# Minibinder changes against ribosomal RNA large subunit methyltransferase H

The target was ribosomal RNA large subunit methyltransferase H from Terriglobus roseus.

Target sequence: MALKVSLLAVRAGAADKAVESLAQDYLKRCGRTLPAAARTFRTEAGLLENVADERKSGATLFFIADLGGASLDSLQFADKLRSARDNGVRHVVLAIGPASGWSAEARAAADLRLSLGAMTLPHELAWLILAEQIYRASTILQGHPYHLGH

Starting binder: SEREEAFRRLVEKLVRWQKRNPELLSEESLRQRLRRAYRIFKDGAPDLMSEEELDAYIERVIERVRRE

Backbone model:
């Protein structure tokens, strides 16, 4: 049973081209084990509408990066993805909110609020860190030694 | 290189951000975050600055931004 992951963000302006390229490379490297893609939105409302649409298409979990979120290490995050896949979830969305923080509506819609250590950082660094974390989780799920050497 | 230039730009941005938001991110947490970012940029880019050069570079940027 295949699980895909989307990395979403509310728009923070144009990203540095090299940072974006590196983030996309990590998502591409997830391969068929954990298909991953990224998308940005101009508004929180647009992002939430996209998640609602995804939930209509199949079992979807909505995770948000949030200051008050659970502090997970990489193994714990990979375990969340493994558990979701084992329970028939088709899509996990991990989202970075606007600079002003998530609304109460967004927090209420989320299935999990997590920190992954990125929450007080500029959009570009958070984006890159989360892209790398998704890749790292994919390597843990497939038993690739990347996590052990990085 | 392009990756090294991008990393240097990111360091500048985060150091300046930290100066504006010291209550959200301590200087020590800033250093830890920059070291994490370095490992990401270094992956597959052996020509990127060394770890010794990294620490010196971060301190130079912190000091420079502090003076502004």
């Amino acid at each position: 049973m295949a699980l895909k992951v989307s990395l979403l963000a509310v728009r923070a302006g144009a990203a540095d081209k090299a940072v974006e390229s590196l983030a996309q490379d990590y998502l591409k490297r997830c391969g068929r084990t954990l298909p991953a893609a990224a998308r940005t939105f101009r508004t929180e409302a647009g992002l939430l509408e996209n998640v609602a649409d995804e939930r209509k298409s199949g079992a979807t979990l909505f995770f948000i990066a949030d200051l008050g979120g659970a502090s997970l290490d990489s193994l714990q995050f990979a375990d969340k993805l493994r558990s979701a896949r084992d329970n028939g979830v088709r899509h996990v969305v991990l989202a970075i909110g606007p600079a002003s923080g998530w609304s109460a509506e967004a927090r209420a819609a989320a299935d999990l609020r997590l920190s992954l250590g990125a929450m007080t950082l500029p959009h570009e660094l958070a984006w890159l860190i989360l892209a790398e974390q998704i890749y790292r989780a994919s390597t843990i799920l497939q038993g690739h030694p990347y996590h052990l050497g990085h | 290189s392009e990756r090294e230039e991008a990393f240097r730009r990111l360091v500048e941005k985060l150091v300046r951000w930290q100066k504006r938001n010291p209550e959200l991110l301590s200087e020590e947490s800033l250093r830890q975050r920059l070291r994490r970012a370095y490992r990401i940029f270094k992956d597959g880019a052996p020509d990127l600055m060394s770890e010794e050069e990294l620490d010196a570079y971060i301190e130079r940027v912190i000091e420079r931004v502090r003076r502004e």

All structures and binding outcomes here were predicted by computation, and none came from an assay.

## W17H

W17H was predicted to be neutral for binding, so the starting design remained the running best. W17, in the binder's first helix, had packed against T120 and P122 in a target loop. Histidine kept the P122 contact and hydrogen-bonded to the T120 backbone, which may have offset its smaller ring.

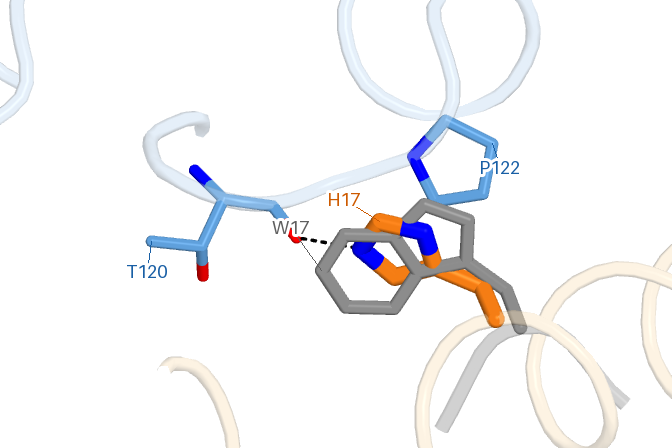
W17H beside target T120 and P122, with the old side chain gray, the new one orange and target residues blue. Only one of the repeated predictions is pictured each time, with dashes for its possible hydrogen bonds; the text counts only contacts that most of the models share.

## L14V

With L14V, predicted binding went up, and this candidate became the running best. Valine, in the first helix, touched target P122 and L125 just as leucine had, while binder W17 and L25 gained contact with target L121. The shorter side chain may have let its neighbors settle closer.

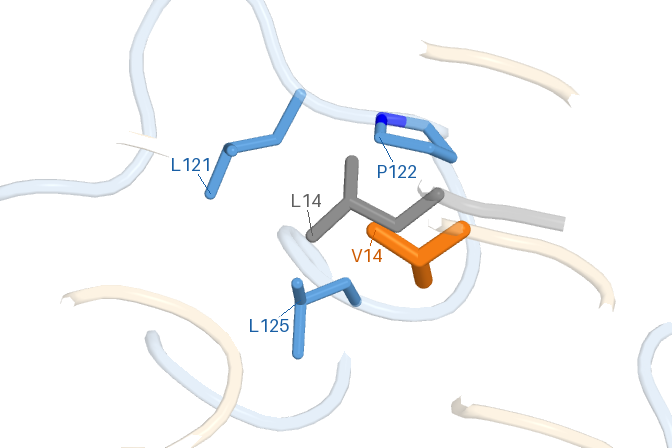
L14V with target L121, P122 and L125.

## E4L + W17M + L25A + R33Y

For this binder, E4L + W17M + L25A + R33Y hindered predicted binding and was dropped. In the second helix, Y33 kept arginine's contacts with target G117 and L121 and added L116 and M119. However, M17 lost target T120 and L121, and binder V14 lost L125. Binder residue 25 moved from target L121 to M119, and residue 4 stayed off the interface. Thinner packing along the first helix may have outweighed the gains.

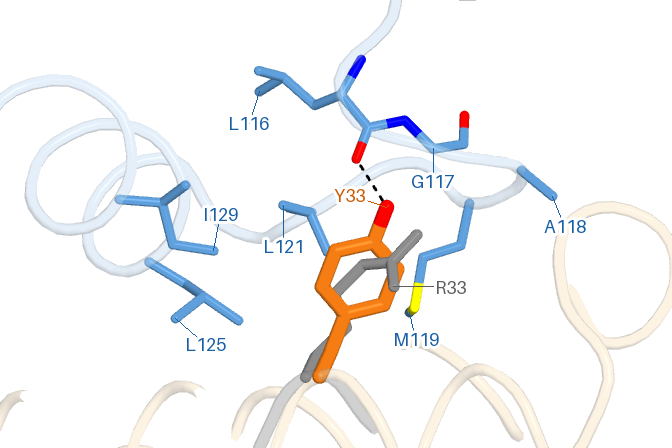
R33Y with target L116, G117, M119 and L121.

## A6I + L10F + A37M + D43S

The A6I + L10F + A37M + D43S variant was predicted to be a far worse binder than the running best and was discarded. No reliable pose emerged. Three changes added bulk near the target, including at binder L10, which had rested on target L125. The fourth removed D43's hydrogen bond to target Y26 and salt bridge with R29. Either crowding or lost polar contacts could have been responsible.

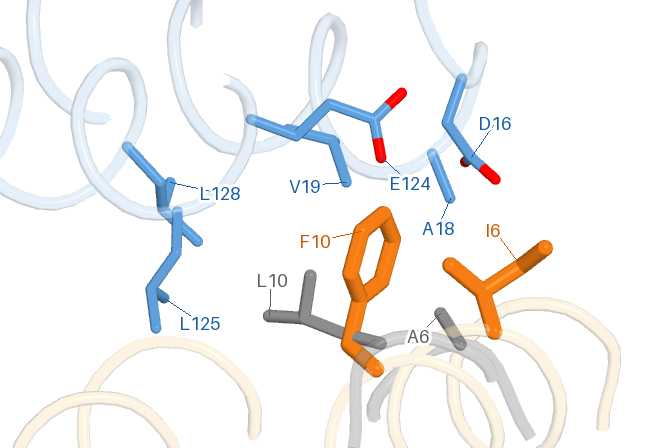
L10F and A6I near target D16, A18, V19 and L125.

## A6L + R33K + R36I + I40T

Once the binder acquired A6L + R33K + R36I + I40T, the modelled complex was far less stable, and the set was dropped. Its pose was uncertain. Binder I40 had sat among target L22, Y26, L128, I129 and E132, a largely nonpolar patch that a small, polar threonine would probably fill poorly. The arginines touching target G117, L121 and I129 were replaced too, so no single cause was isolated.

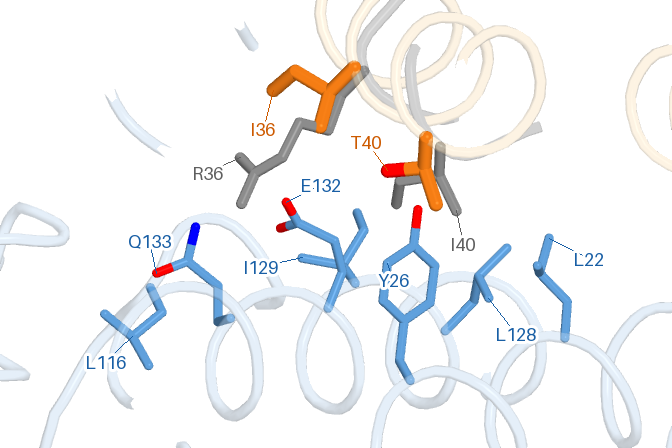
I40T and R36I laid onto the earlier design's pose, with target L22, Y26, L128 and I129.

## A37R

A37R was predicted to be strongly unfavorable for binding and was not kept. Alanine, in the second helix, had only grazed target L125, and with arginine the binder could not be placed reliably. A long, charged side chain probably found neither room nor a suitable environment there.

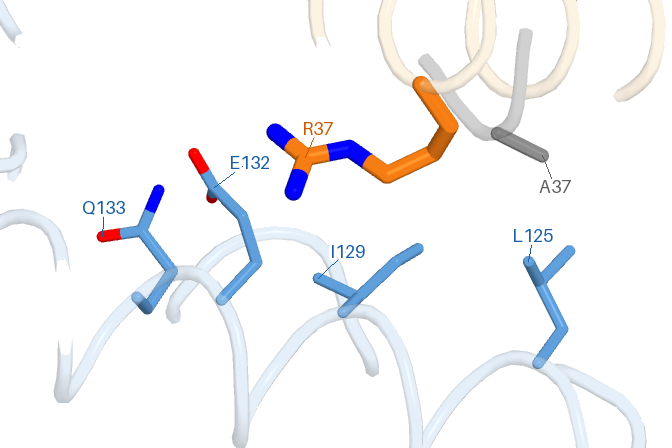
A37R laid onto the earlier design's pose, near target L125, I129, E132 and Q133.

## K13E

When K13E was applied, predicted binding went down, so lysine stayed. K13, in the first helix, had formed a salt bridge with target E124. Glutamate touched target P122 but put a negative charge beside E124, likely turning attraction into repulsion. Binder W17 also lost target L121, and binder R36 lost I129.

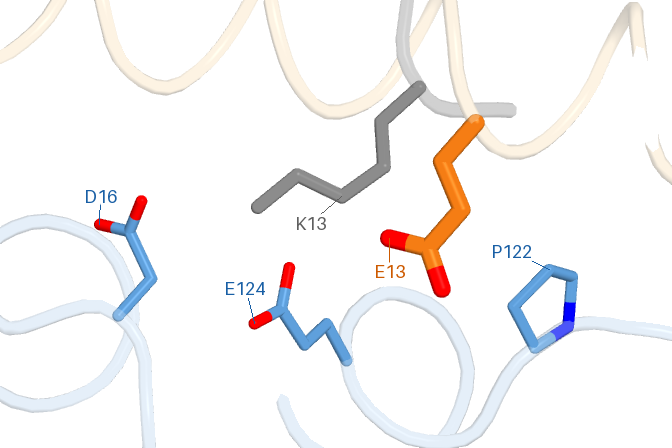
K13E with target D16, P122 and E124.

## L24R + L25A + R33F

L24R + L25A + R33F helped predicted binding and became the running best. F33 gave up arginine's hydrogen bond to the target G117 backbone but lay against L116, G117, M119, L121 and I129, a nonpolar surface that plausibly suited a ring. In the binder's loop, R24 traded a backbone hydrogen bond with target T120 for packing there and a hydrogen bond to the A99 backbone. Binder A25 met target M119 instead of L121, and binder S29 also reached M119. The gain belonged to the set as a whole.

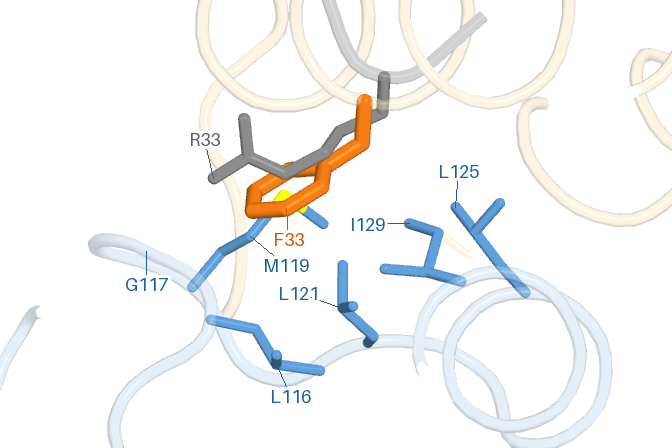
R33F with target L116, G117, M119, L121 and I129.

## R9K + F33W + I40Q

Against this target, R9K + F33W + I40Q gave a far worse predicted binder than the running best and was set aside. The model found no dependable pose. Glutamine brought a polar group to binder I40's mostly hydrophobic site, tryptophan may have overfilled F33's, and lysine may have altered R9's salt bridge with target D16.

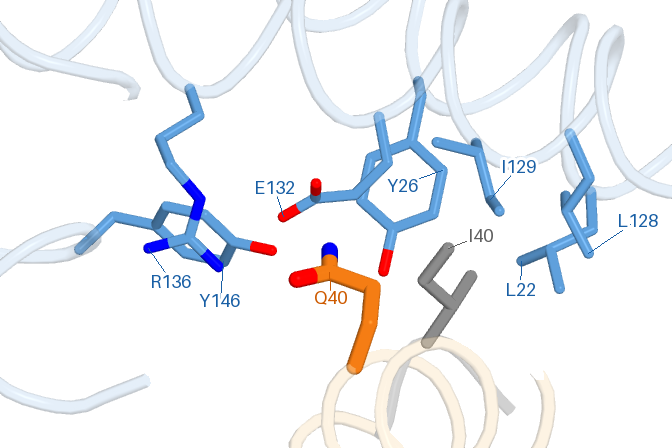
I40Q laid onto the earlier design's pose, with target L22, Y26, L128, I129 and E132.

## R9K + R24N + A37S + D43H

With R9K + R24N + A37S + D43H, the complex was expected to be much less stable, and the candidate was dropped. Its geometry was unresolved. The replaced binder residues had made several polar links: R9 to target D16, R24 to the A99 backbone, and D43 to Y26 and H150. Serine also put a hydroxyl near target L125. Which change mattered most was unclear.

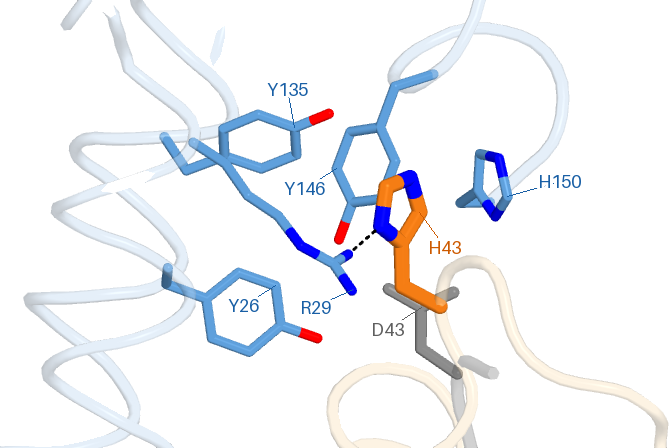
D43H near target Y26, R29 and H150.

## L10A + L30I + F33Y + F41L

L10A + L30I + F33Y + F41L was highly unfavorable for predicted binding and was not carried forward. No trustworthy pose resulted. Binder F41 had covered target L22 and L128, while L10 and L30 had only brushed the target. Shrinking F41 and L10 together may have hollowed out the interface or the binder's own core, so the result said little about Y33.

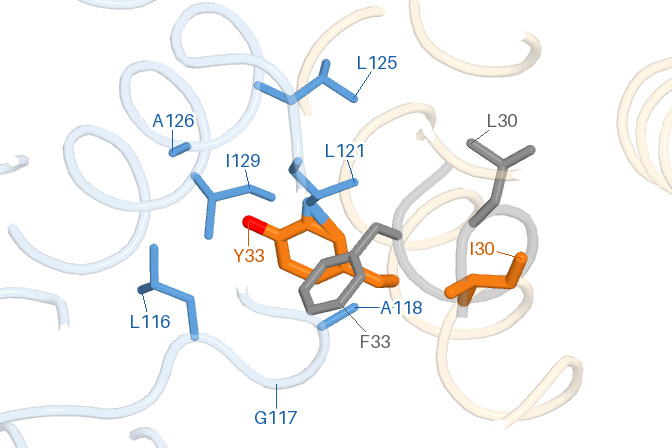
F33Y and L30I near target L116, G117, L121 and I129.

## L10F + S29L + F33M + I40F

Applying L10F + S29L + F33M + I40F sent predicted binding sharply down, and the running best stood. F10 gained packing on target V19, E124 and L125, but F40 lost L22. M33 left target L116, G117, M119 and I129, keeping L121 and picking up P122 and L125. Binder residues 25 and 29 both lost target M119, R24 lost A99, and V14 lost L125. The bulkier side chains may have shifted the binder off the target's loop.

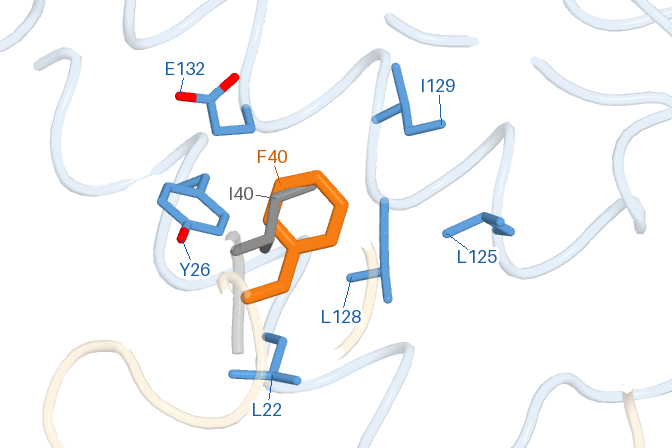
I40F with target L22, Y26, L128, I129 and E132.

## W17H + F33Y + D43G + G44L

For this binder, W17H + F33Y + D43G + G44L helped predicted binding and became the running best. G44 had made no lasting contact, whereas leucine reached target L22, D25, Y26 and R29. Binder R3 also engaged that target helix, hydrogen-bonding to S21, packing on L22 and forming a salt bridge with D25. H17 and Y33 hydrogen-bonded to the target backbone at T120 and L116, respectively.

These gains apparently outweighed the loss of binder D43's bonds to target Y26 and H150, R24's hold on A99 and T120, and S29's on M119. No change could take sole credit, though W17H alone had been neutral earlier.

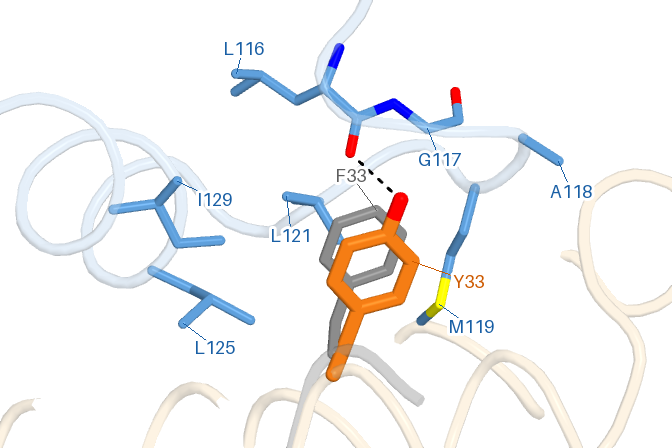
F33Y with target L116, M119, L121 and I129.

## L10Y + R39K + L44I

The L10Y + R39K + L44I variant was modelled as a far worse binder than the running best and was rejected. Its placement was unreliable. Tyrosine added bulk and polarity where binder L10 met target L125, and isoleucine may not have matched L44's reach toward target L22 and Y26. Binder R39 had scarcely touched target Y26.

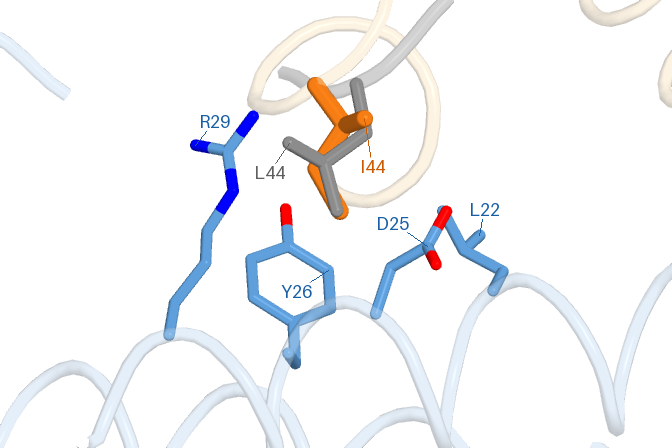
L44I with target L22, D25, Y26 and R29.

## E2L + R3H + R9Y + R24Y

Given E2L + R3H + R9Y + R24Y, the predicted complex was far less stable, so none of these changes was kept. No convincing pose was found. Replacing binder R3 and R9 removed the positive partners of target D25 and D16, a plausible cause. Binder E2 and R24 had made only marginal contact.

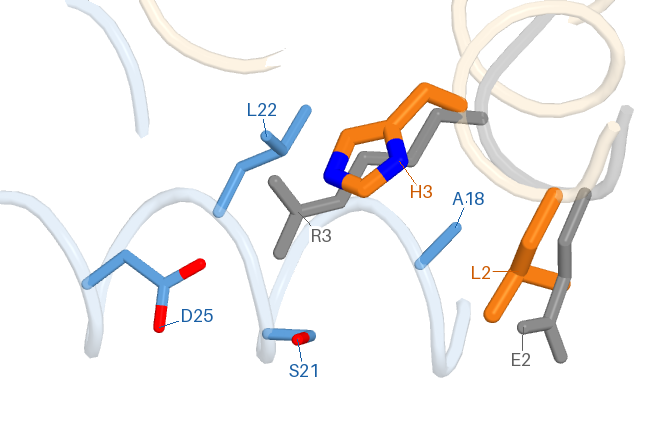
R3H and E2L near target A18, S21, L22 and D25.

## R3A

R3A was unfavorable for predicted binding, and arginine stayed. Alanine made no steady contact, giving up the hydrogen bond to target S21, the packing on L22 and the salt bridge with D25. This single change supported a real role for R3 in the modelled interface.

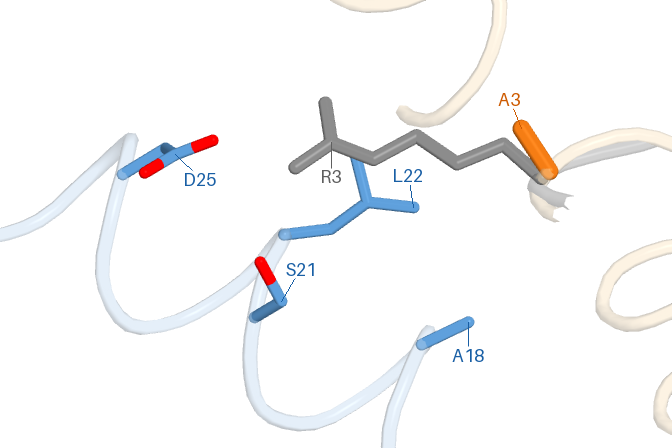
R3A with target S21, L22 and D25.

## V14I

With V14I, predicted binding stayed about flat, and valine was retained. Isoleucine touched the same target P122 and L125, and binder Y33 gained L125. Since valine had beaten leucine and isoleucine matched valine, branching near the backbone may have mattered more than size.

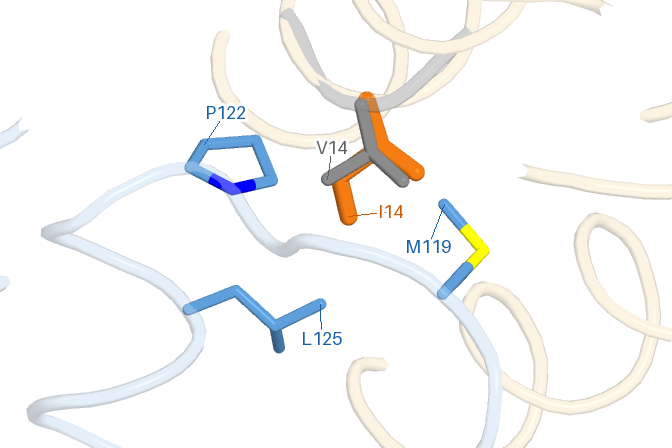
V14I with target M119, P122 and L125.

## The resulting design

The best design overall carried L14V + W17H + L24R + L25A + R33Y + D43G + G44L. It was predicted to bind far better than the start, with a confidently modelled interface.

Final binder: SEREEAFRRLVEKVVRHQKRNPERASEESLRQYLRRAYRIFKGLAPDLMSEEELDAYIERVIERVRRE

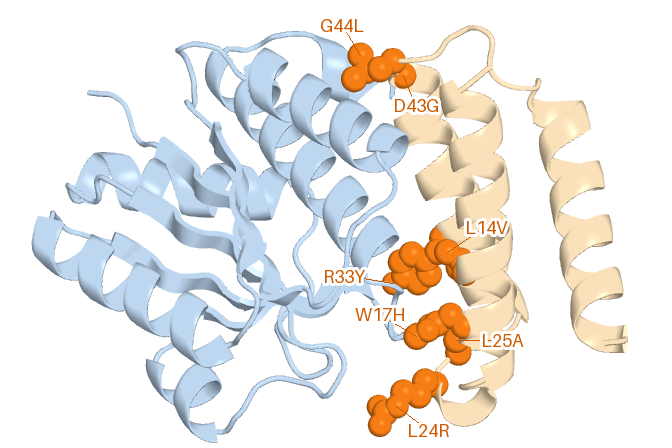
The final complex, with the target pale blue, the binder pale orange and side chains that differ from the start as orange spheres.

## What this target wants

The predictions favored a hydrophobic center on the binder: L10 and valine or isoleucine at 14 against target L125, I40 against Y26, L128 and I129, and F41 and L44 against L22. Both improving changes at binder position 33 placed phenylalanine or tyrosine against target M119 and L121, though always alongside other changes. At binder position 17, histidine or tryptophan suited target T120 and P122.

Around that center, the models favored positive binder residues facing target acids: R3 with D25, K13 with E124 and, less directly tested, R9 with D16.

Single changes argued against a negative charge at binder position 13, trimming R3 to alanine, and arginine at 37. Every candidate that replaced binder L10, I40 or F41 also fared far worse in the predictions, but each carried several changes, so those positions call for caution without being proven essential.